The target was an SRPBCC domain-containing protein from a Planctomycetota bacterium.

Target sequence: MSLTQYTIERKFPVSAERLYRAFVDPGDIKVWYWGDFSKNVEVEQDLRIGGRFSVVTDVSNRKGWGSDQAGMRGMYLVIEPGKKLIHTLHWDAPVGYNEPGMNPLDEVIVVNIEPHGDGSALQYIHMGIPDDGVSAPEHERSVRITMDLLEKHLAK

Starting minibinder sequence: GETPEELVKKLLKLVYKLVEAANSKNVDSKKVIKLALKAFKVYRELFKSVAGNPERKEFVIKEIQEFKDKHPDVFRGFFILEDLKKATKKQ

Predicted starting complex, target first:
Amino acid sequence: MSLTQYTIERKFPVSAERLYRAFVDPGDIKVWYWGDFSKNVEVEQDLRIGGRFSVVTDVSNRKGWGSDQAGMRGMYLVIEPGKKLIHTLHWDAPVGYNEPGMNPLDEVIVVNIEPHGDGSALQYIHMGIPDDGVSAPEHERSVRITMDLLEKHLAK
Amino acid sequence: GETPEELVKKLLKLVYKLVEAANSKNVDSKKVIKLALKAFKVYRELFKSVAGNPERKEFVIKEIQEFKDKHPDVFRGFFILEDLKKATKKQ
């Protein structure tokens, strides 16, 4: 099975430290990861190298998902506050998106942040995705939407 | 192909190396990423190798549990036991 990846590069009007916190603080994660798409976002986290995290949400209000719950889980690999975060990613996606042999169990997310002017610049890399012509474009589209929510959240 | 017995040994060695590399004083992000992706490839093959074979699955679960008991800090973040146990549920 061939693997692919995508990269999102985007600027935010907040410090590198504030942007980094949005990726690791459960209070921030609850607001922007799934906030407009679902209800009752639950985050469990052990923010240390080798620690696990879990973000689970109720998607029963969404058409075409085929399940009441969706989720992400992973393990932290690199933690450099304000600069870099690397973790694995496993999707507990709705029925039909998570068929055996269609969706690998774990992928890798790389978050690189640096100061840029009065704000910050993000490089978000999603690696290990099946090269099926569908998965990577759909993930990229969804993540760009959630990053719009992140920017709105950070402006408060 | 590799047997489940060979794959589980390979996986656990990669898991150990991955966590060791991630905890190194001067962490090499490229090395950590490479080890993670390599471990996932073996993990996927291990899942396939025990599909439809409860006896081999139980052997693999036992091997992983023994490793976890001996190296709890190394294994903390991996979901493999939970995922193998779920794999008995079929859609």

All structures and binding outcomes described here were computed predictions, and none was measured.

Trial 1 made the replacement N23I in binder helix 1, where the asparagine grazed target I49. The binder with N23I was a weaker predicted hit than the reference, the best design so far, which here was the starting one. The isoleucine packed against I49, so the contacts did not explain the loss.

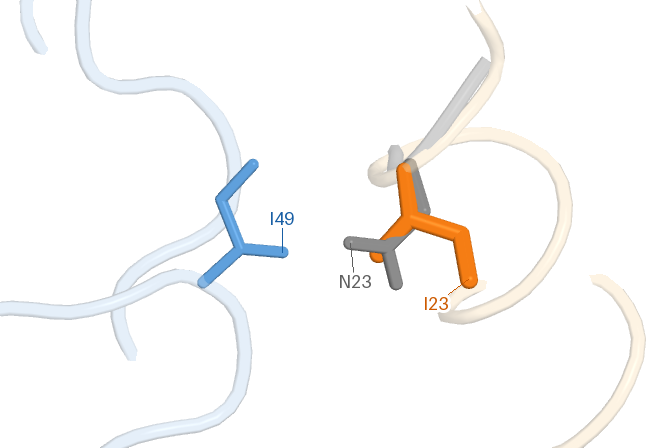
N23I beside target I49, with the old side chain gray, the new one orange and target residues blue. These views use one predicted model apiece and draw its polar contacts as dashes; the discussion ignores those that don't recur across predictions.

Trial 2 combined R44L+Q91L. Binder R44, in helix 2, rested on target M1, while loop residue Q91 had no steady partner. Introducing the pair sharply lowered the predicted affinity. The binder could no longer be placed with confidence, and neither replacement could be blamed alone.

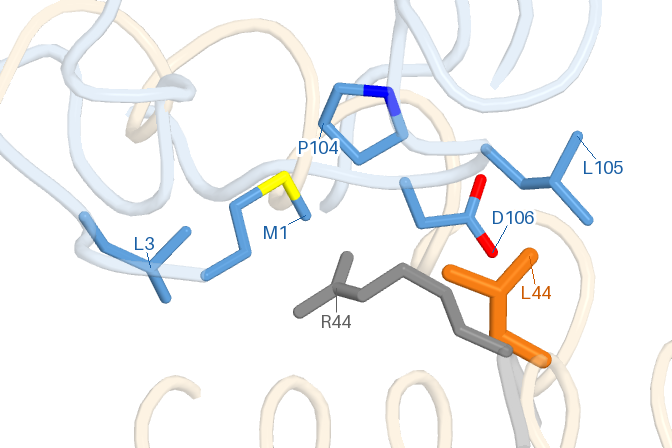
R44L near target M1, L3 and P104 to D106, with the variant laid onto the earlier pose.

Trial 3 tested L18A in helix 1, where the leucine lay against target L77. The outcome was a large loss of predicted binding. The alanine made no lasting contact, and binder F78 lost both its backbone hydrogen bond to target R52 and its packing on target M75. The leucine's nonpolar bulk probably helped seat the neighboring interface too.

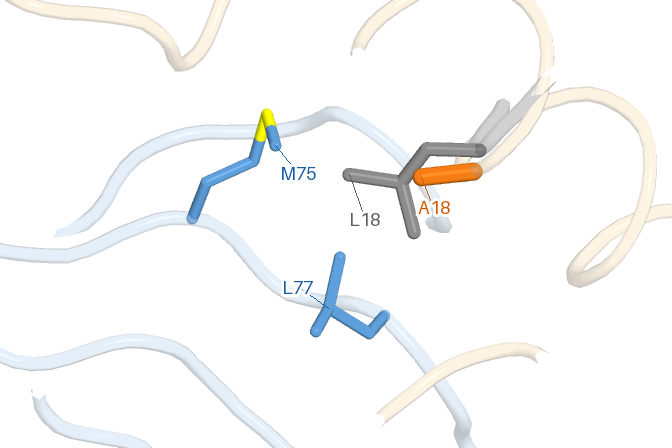
L18A with target M75 and L77.

Trial 4 introduced F40G in helix 2, removing a ring that pressed on target D106. Carrying F40G, the binder showed improved predicted binding and became the reference. The glycine only brushed target L105. Glycine usually costs helix stability, so the gain may have come from relieving an awkward fit between a bulky ring and an acidic loop residue.

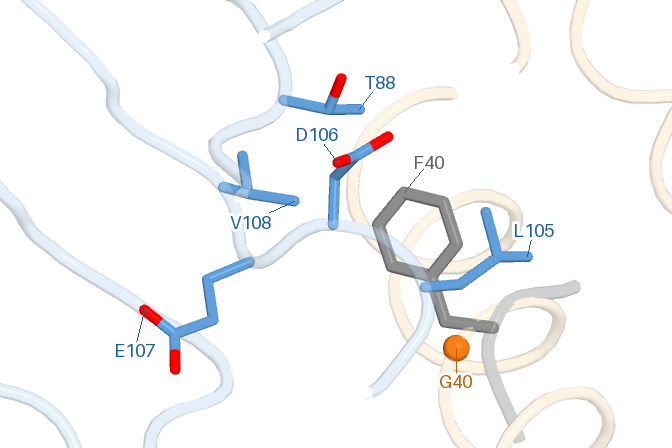
F40G with target T88 and L105 to V108.

Trial 5 placed L11E in helix 1, at a position with no consistent target contact. The variant was predicted to bind about as well as the reference and was not kept. The glutamate lightly touched target L105, and binder L18 gained packing on target M75. The position seemed too peripheral to matter much.

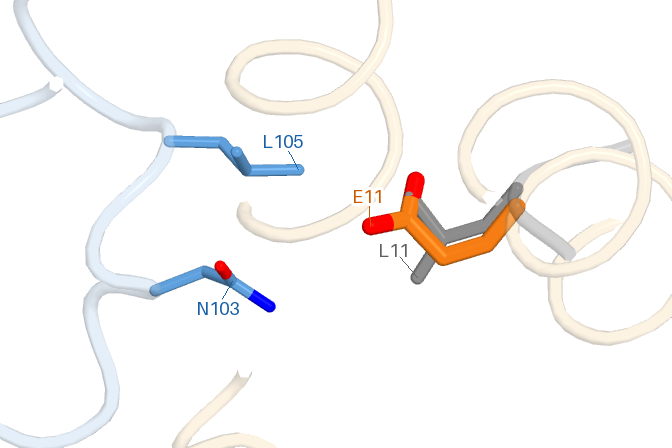
L11E near target N103 and L105.

Trial 6 made F79L in helix 4, where the ring lay across target R52, R73 and G74. The binder with F79L was a weaker predicted hit than the reference. The leucine held only R73, and binder F78 came off target M75. A new salt bridge from binder R44 to target E107 apparently did not make up for the lost packing in this pose.

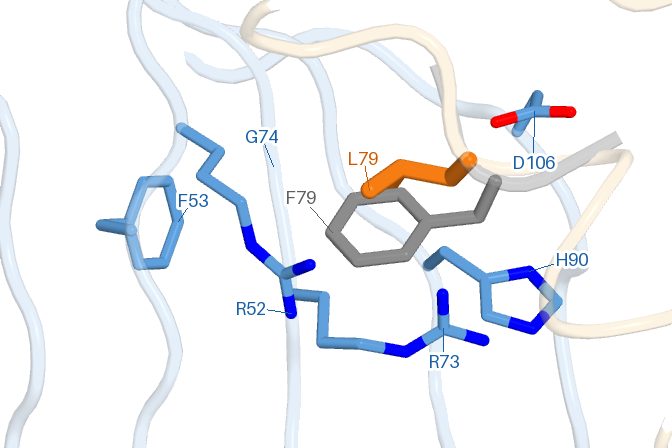
F79L with target R52, R73, G74 and their neighbors.

Trial 7 tested N23Q, at an asparagine that packed against target I49 in the current reference. Introducing it left the predicted affinity about level, and the reference stood. The glutamine stayed on I49, suggesting that either amide served there. Added contacts from binder L18 to target M75 and binder D83 to target G101 brought no clear benefit.

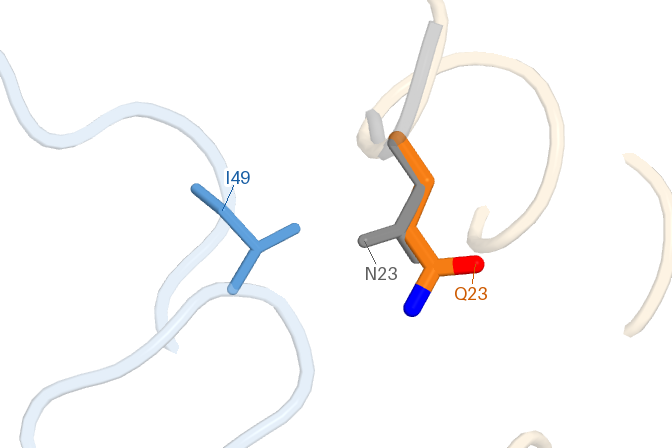
N23Q beside target I49.

Trial 8 put G77N into a binder loop, where the glycine shared a backbone-to-backbone hydrogen bond with target G50. The outcome was a loss of predicted binding. The asparagine bonded to the G50 backbone and leaned on target R52, but binder F78 lost its contact with target L105. Glycine may have allowed a close approach or loop shape that a side chain disturbed.

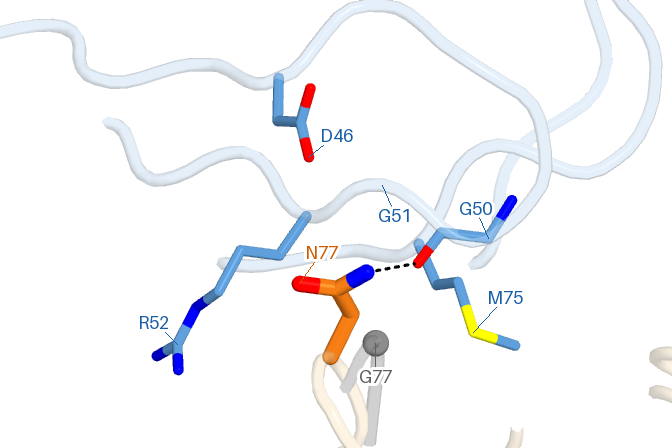
G77N with target D46, G50 to R52 and M75.

Trial 9 introduced R44Y, at an arginine that by then only skimmed target L3, G128 and P130. Carrying R44Y, the binder improved in predicted binding, and the replacement joined F40G in the reference. The tyrosine packed against target M1 and M102. Methionines sit well against aromatic rings, which likely gave a snugger fit than the arginine's glancing contacts.

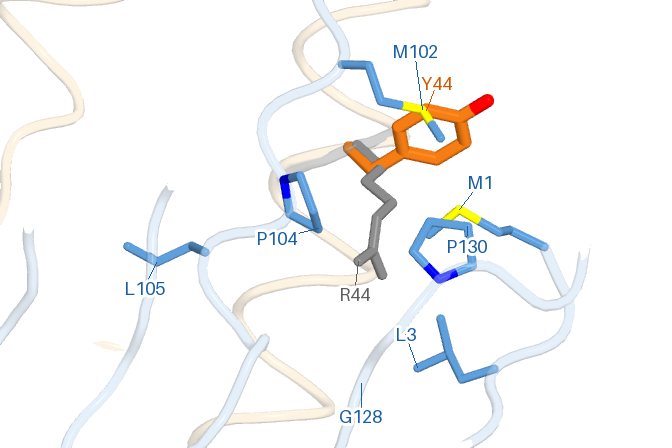
R44Y among target M1, L3, M102, G128, P130 and nearby residues.

Trial 10 tested F79S, removing the ring that covered target R52, R73 and G74. The variant was predicted to bind worse than the reference. The serine formed a hydrogen bond to R73, while binder R76 lost its packing on target G50. As with leucine, a smaller side chain on its own seemed unable to replace the ring's broad contact.

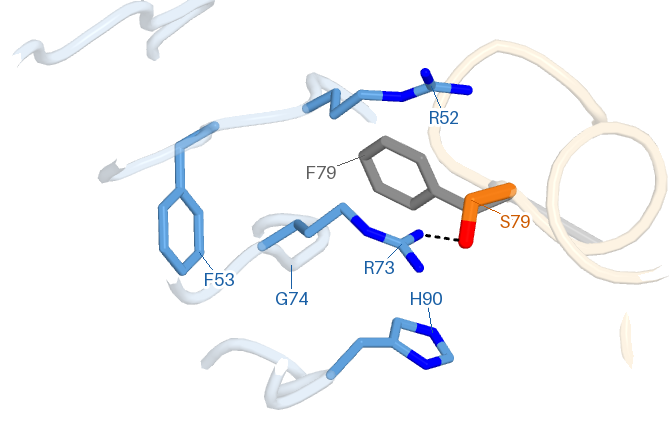
F79S with target R52, F53, R73, G74 and H90.

Trial 11 combined N23R+Y43K. Binder N23 sat against target I49, and binder Y43, in helix 2, against target N103 and L105. The binder with both was a predicted hit comparable to the reference and was not carried forward. The arginine kept the I49 contact, and the lysine packed against target P104 and D106, forming a salt bridge with the latter. Binder V19 gained target M75, but binder R76 lost its hydrogen bond to the I49 backbone and its packing on target G50. These gains and losses may have cancelled.

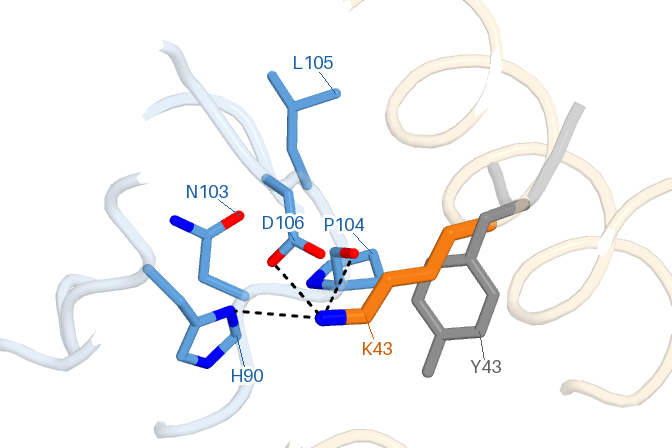
Y43K with target H90 and N103 to D106.

Trial 12 paired Y43K+F79S, replacing the tyrosine on target N103 and L105 and the phenylalanine on target R52, R73 and G74. Introducing both raised the predicted affinity, and this design became the reference. The pose shifted, with the lysine forming a salt bridge to target D106 and the serine only just reaching R52 and R73. Binder V19, Y44 and E82 gained packing on target M75, L105 and R73, respectively. Binder R76 gave up its hydrogen bonds with target I49 and R52 and its contact with target G50.

F79S alone had hurt on the same background, and Y43K had brought no gain alongside N23R. The benefit therefore seemed to depend on the combination, perhaps because losing the ring let the binder settle differently around the new salt bridge.

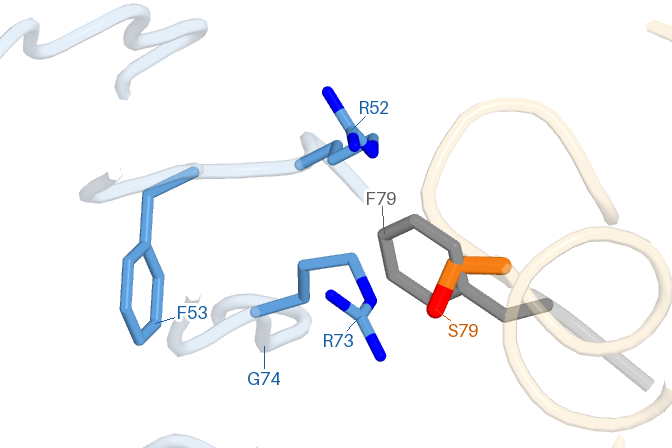
F79S with target R52, F53, R73 and G74.

Trial 13 made K90F in the binder's terminal loop, where the lysine packed against target E99 and formed a salt bridge with it. The outcome was no real change in predicted binding, so the reference remained. The phenylalanine lay on target M102, and binder K89 took over the bridge to E99, which probably cushioned the change.

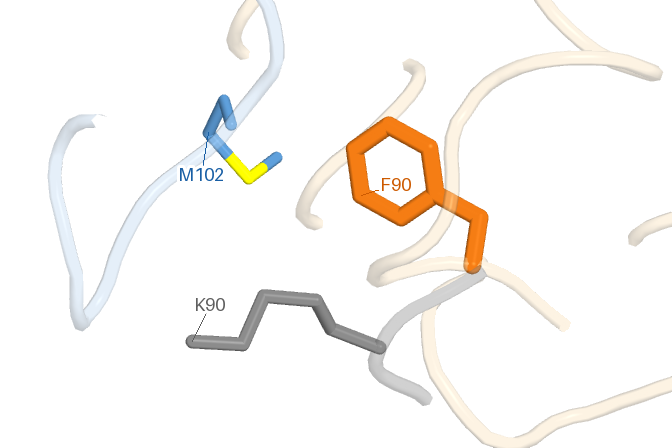
K90F beside target M102, with the old binder laid onto the new pose.

Trial 14 tested R76K, at a loop arginine that rested on target R48 and G51, close to the positive charge of R48. Carrying R76K, the binder was essentially unchanged in predicted binding, and the replacement was not kept. The lysine lost the packing but stayed near the like charge, suggesting that the packing had contributed little.

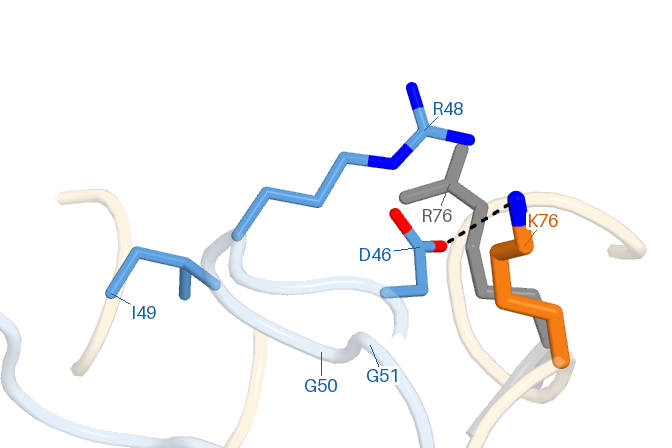
R76K with target D46 and R48 to G51.

Trial 15 introduced K86N in helix 4, where the lysine formed a salt bridge with target D92 and sat near the positive target R73. The variant was predicted to bind about as well as the reference and was not adopted. The asparagine made a hydrogen bond to D92, so relief from repulsion may have balanced the lost bridge.

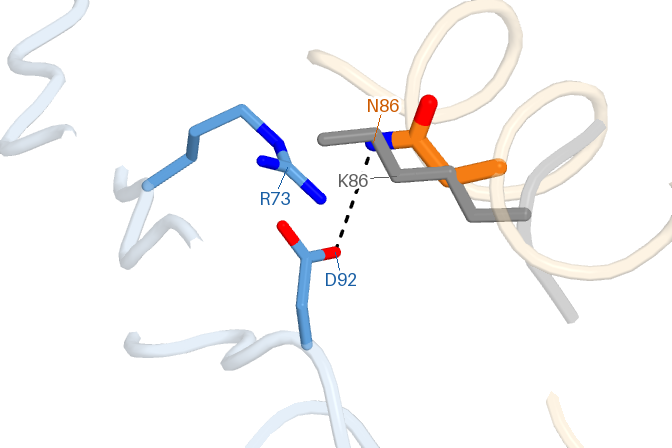
K86N with target R73 and D92.

The best design overall came from trial 12 and carried F40G+Y43K+R44Y+F79S. It was predicted to bind far better than the start, with a confidently modelled interface.

Final sequence: GETPEELVKKLLKLVYKLVEAANSKNVDSKKVIKLALKAGKVKYELFKSVAGNPERKEFVIKEIQEFKDKHPDVFRGFSILEDLKKATKKQ

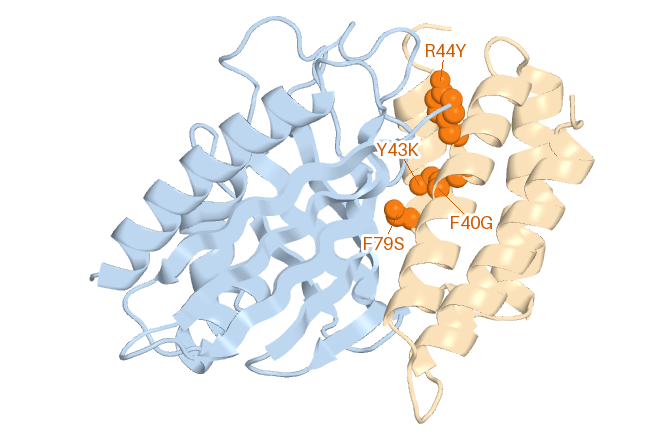
The whole final complex, with the target pale blue, the binder pale orange and side chains that differ from the start as orange spheres.

The predictions favored a binder that covered the target's nonpolar strand residues with aliphatic side chains. Binder L18, A22 and V32 met target L77, binder V19 met target M75, and binder I33 and L37 together covered target I86, V108, V110 and M127. Of these binder positions only 18 was tested, and it needed more bulk than alanine offered. Facing the target loop from M102 to D106, the favored binder residues were glycine over phenylalanine at 40, an aromatic ring at 44, and lysine at 43 when paired with serine at 79.

Around that core, the models favored binder G77 against the backbone of target G50, and the best design set the untested acids E82 and D83 against the basic patch of target R52 and R73. Binder positions 11, 76, 86 and 90 tolerated the replacements tried, and 23 tolerated glutamine. The changes to avoid, by these predictions, were L18A, N23I, G77N, the pair R44L+Q91L, and shrinking binder F79 on its own.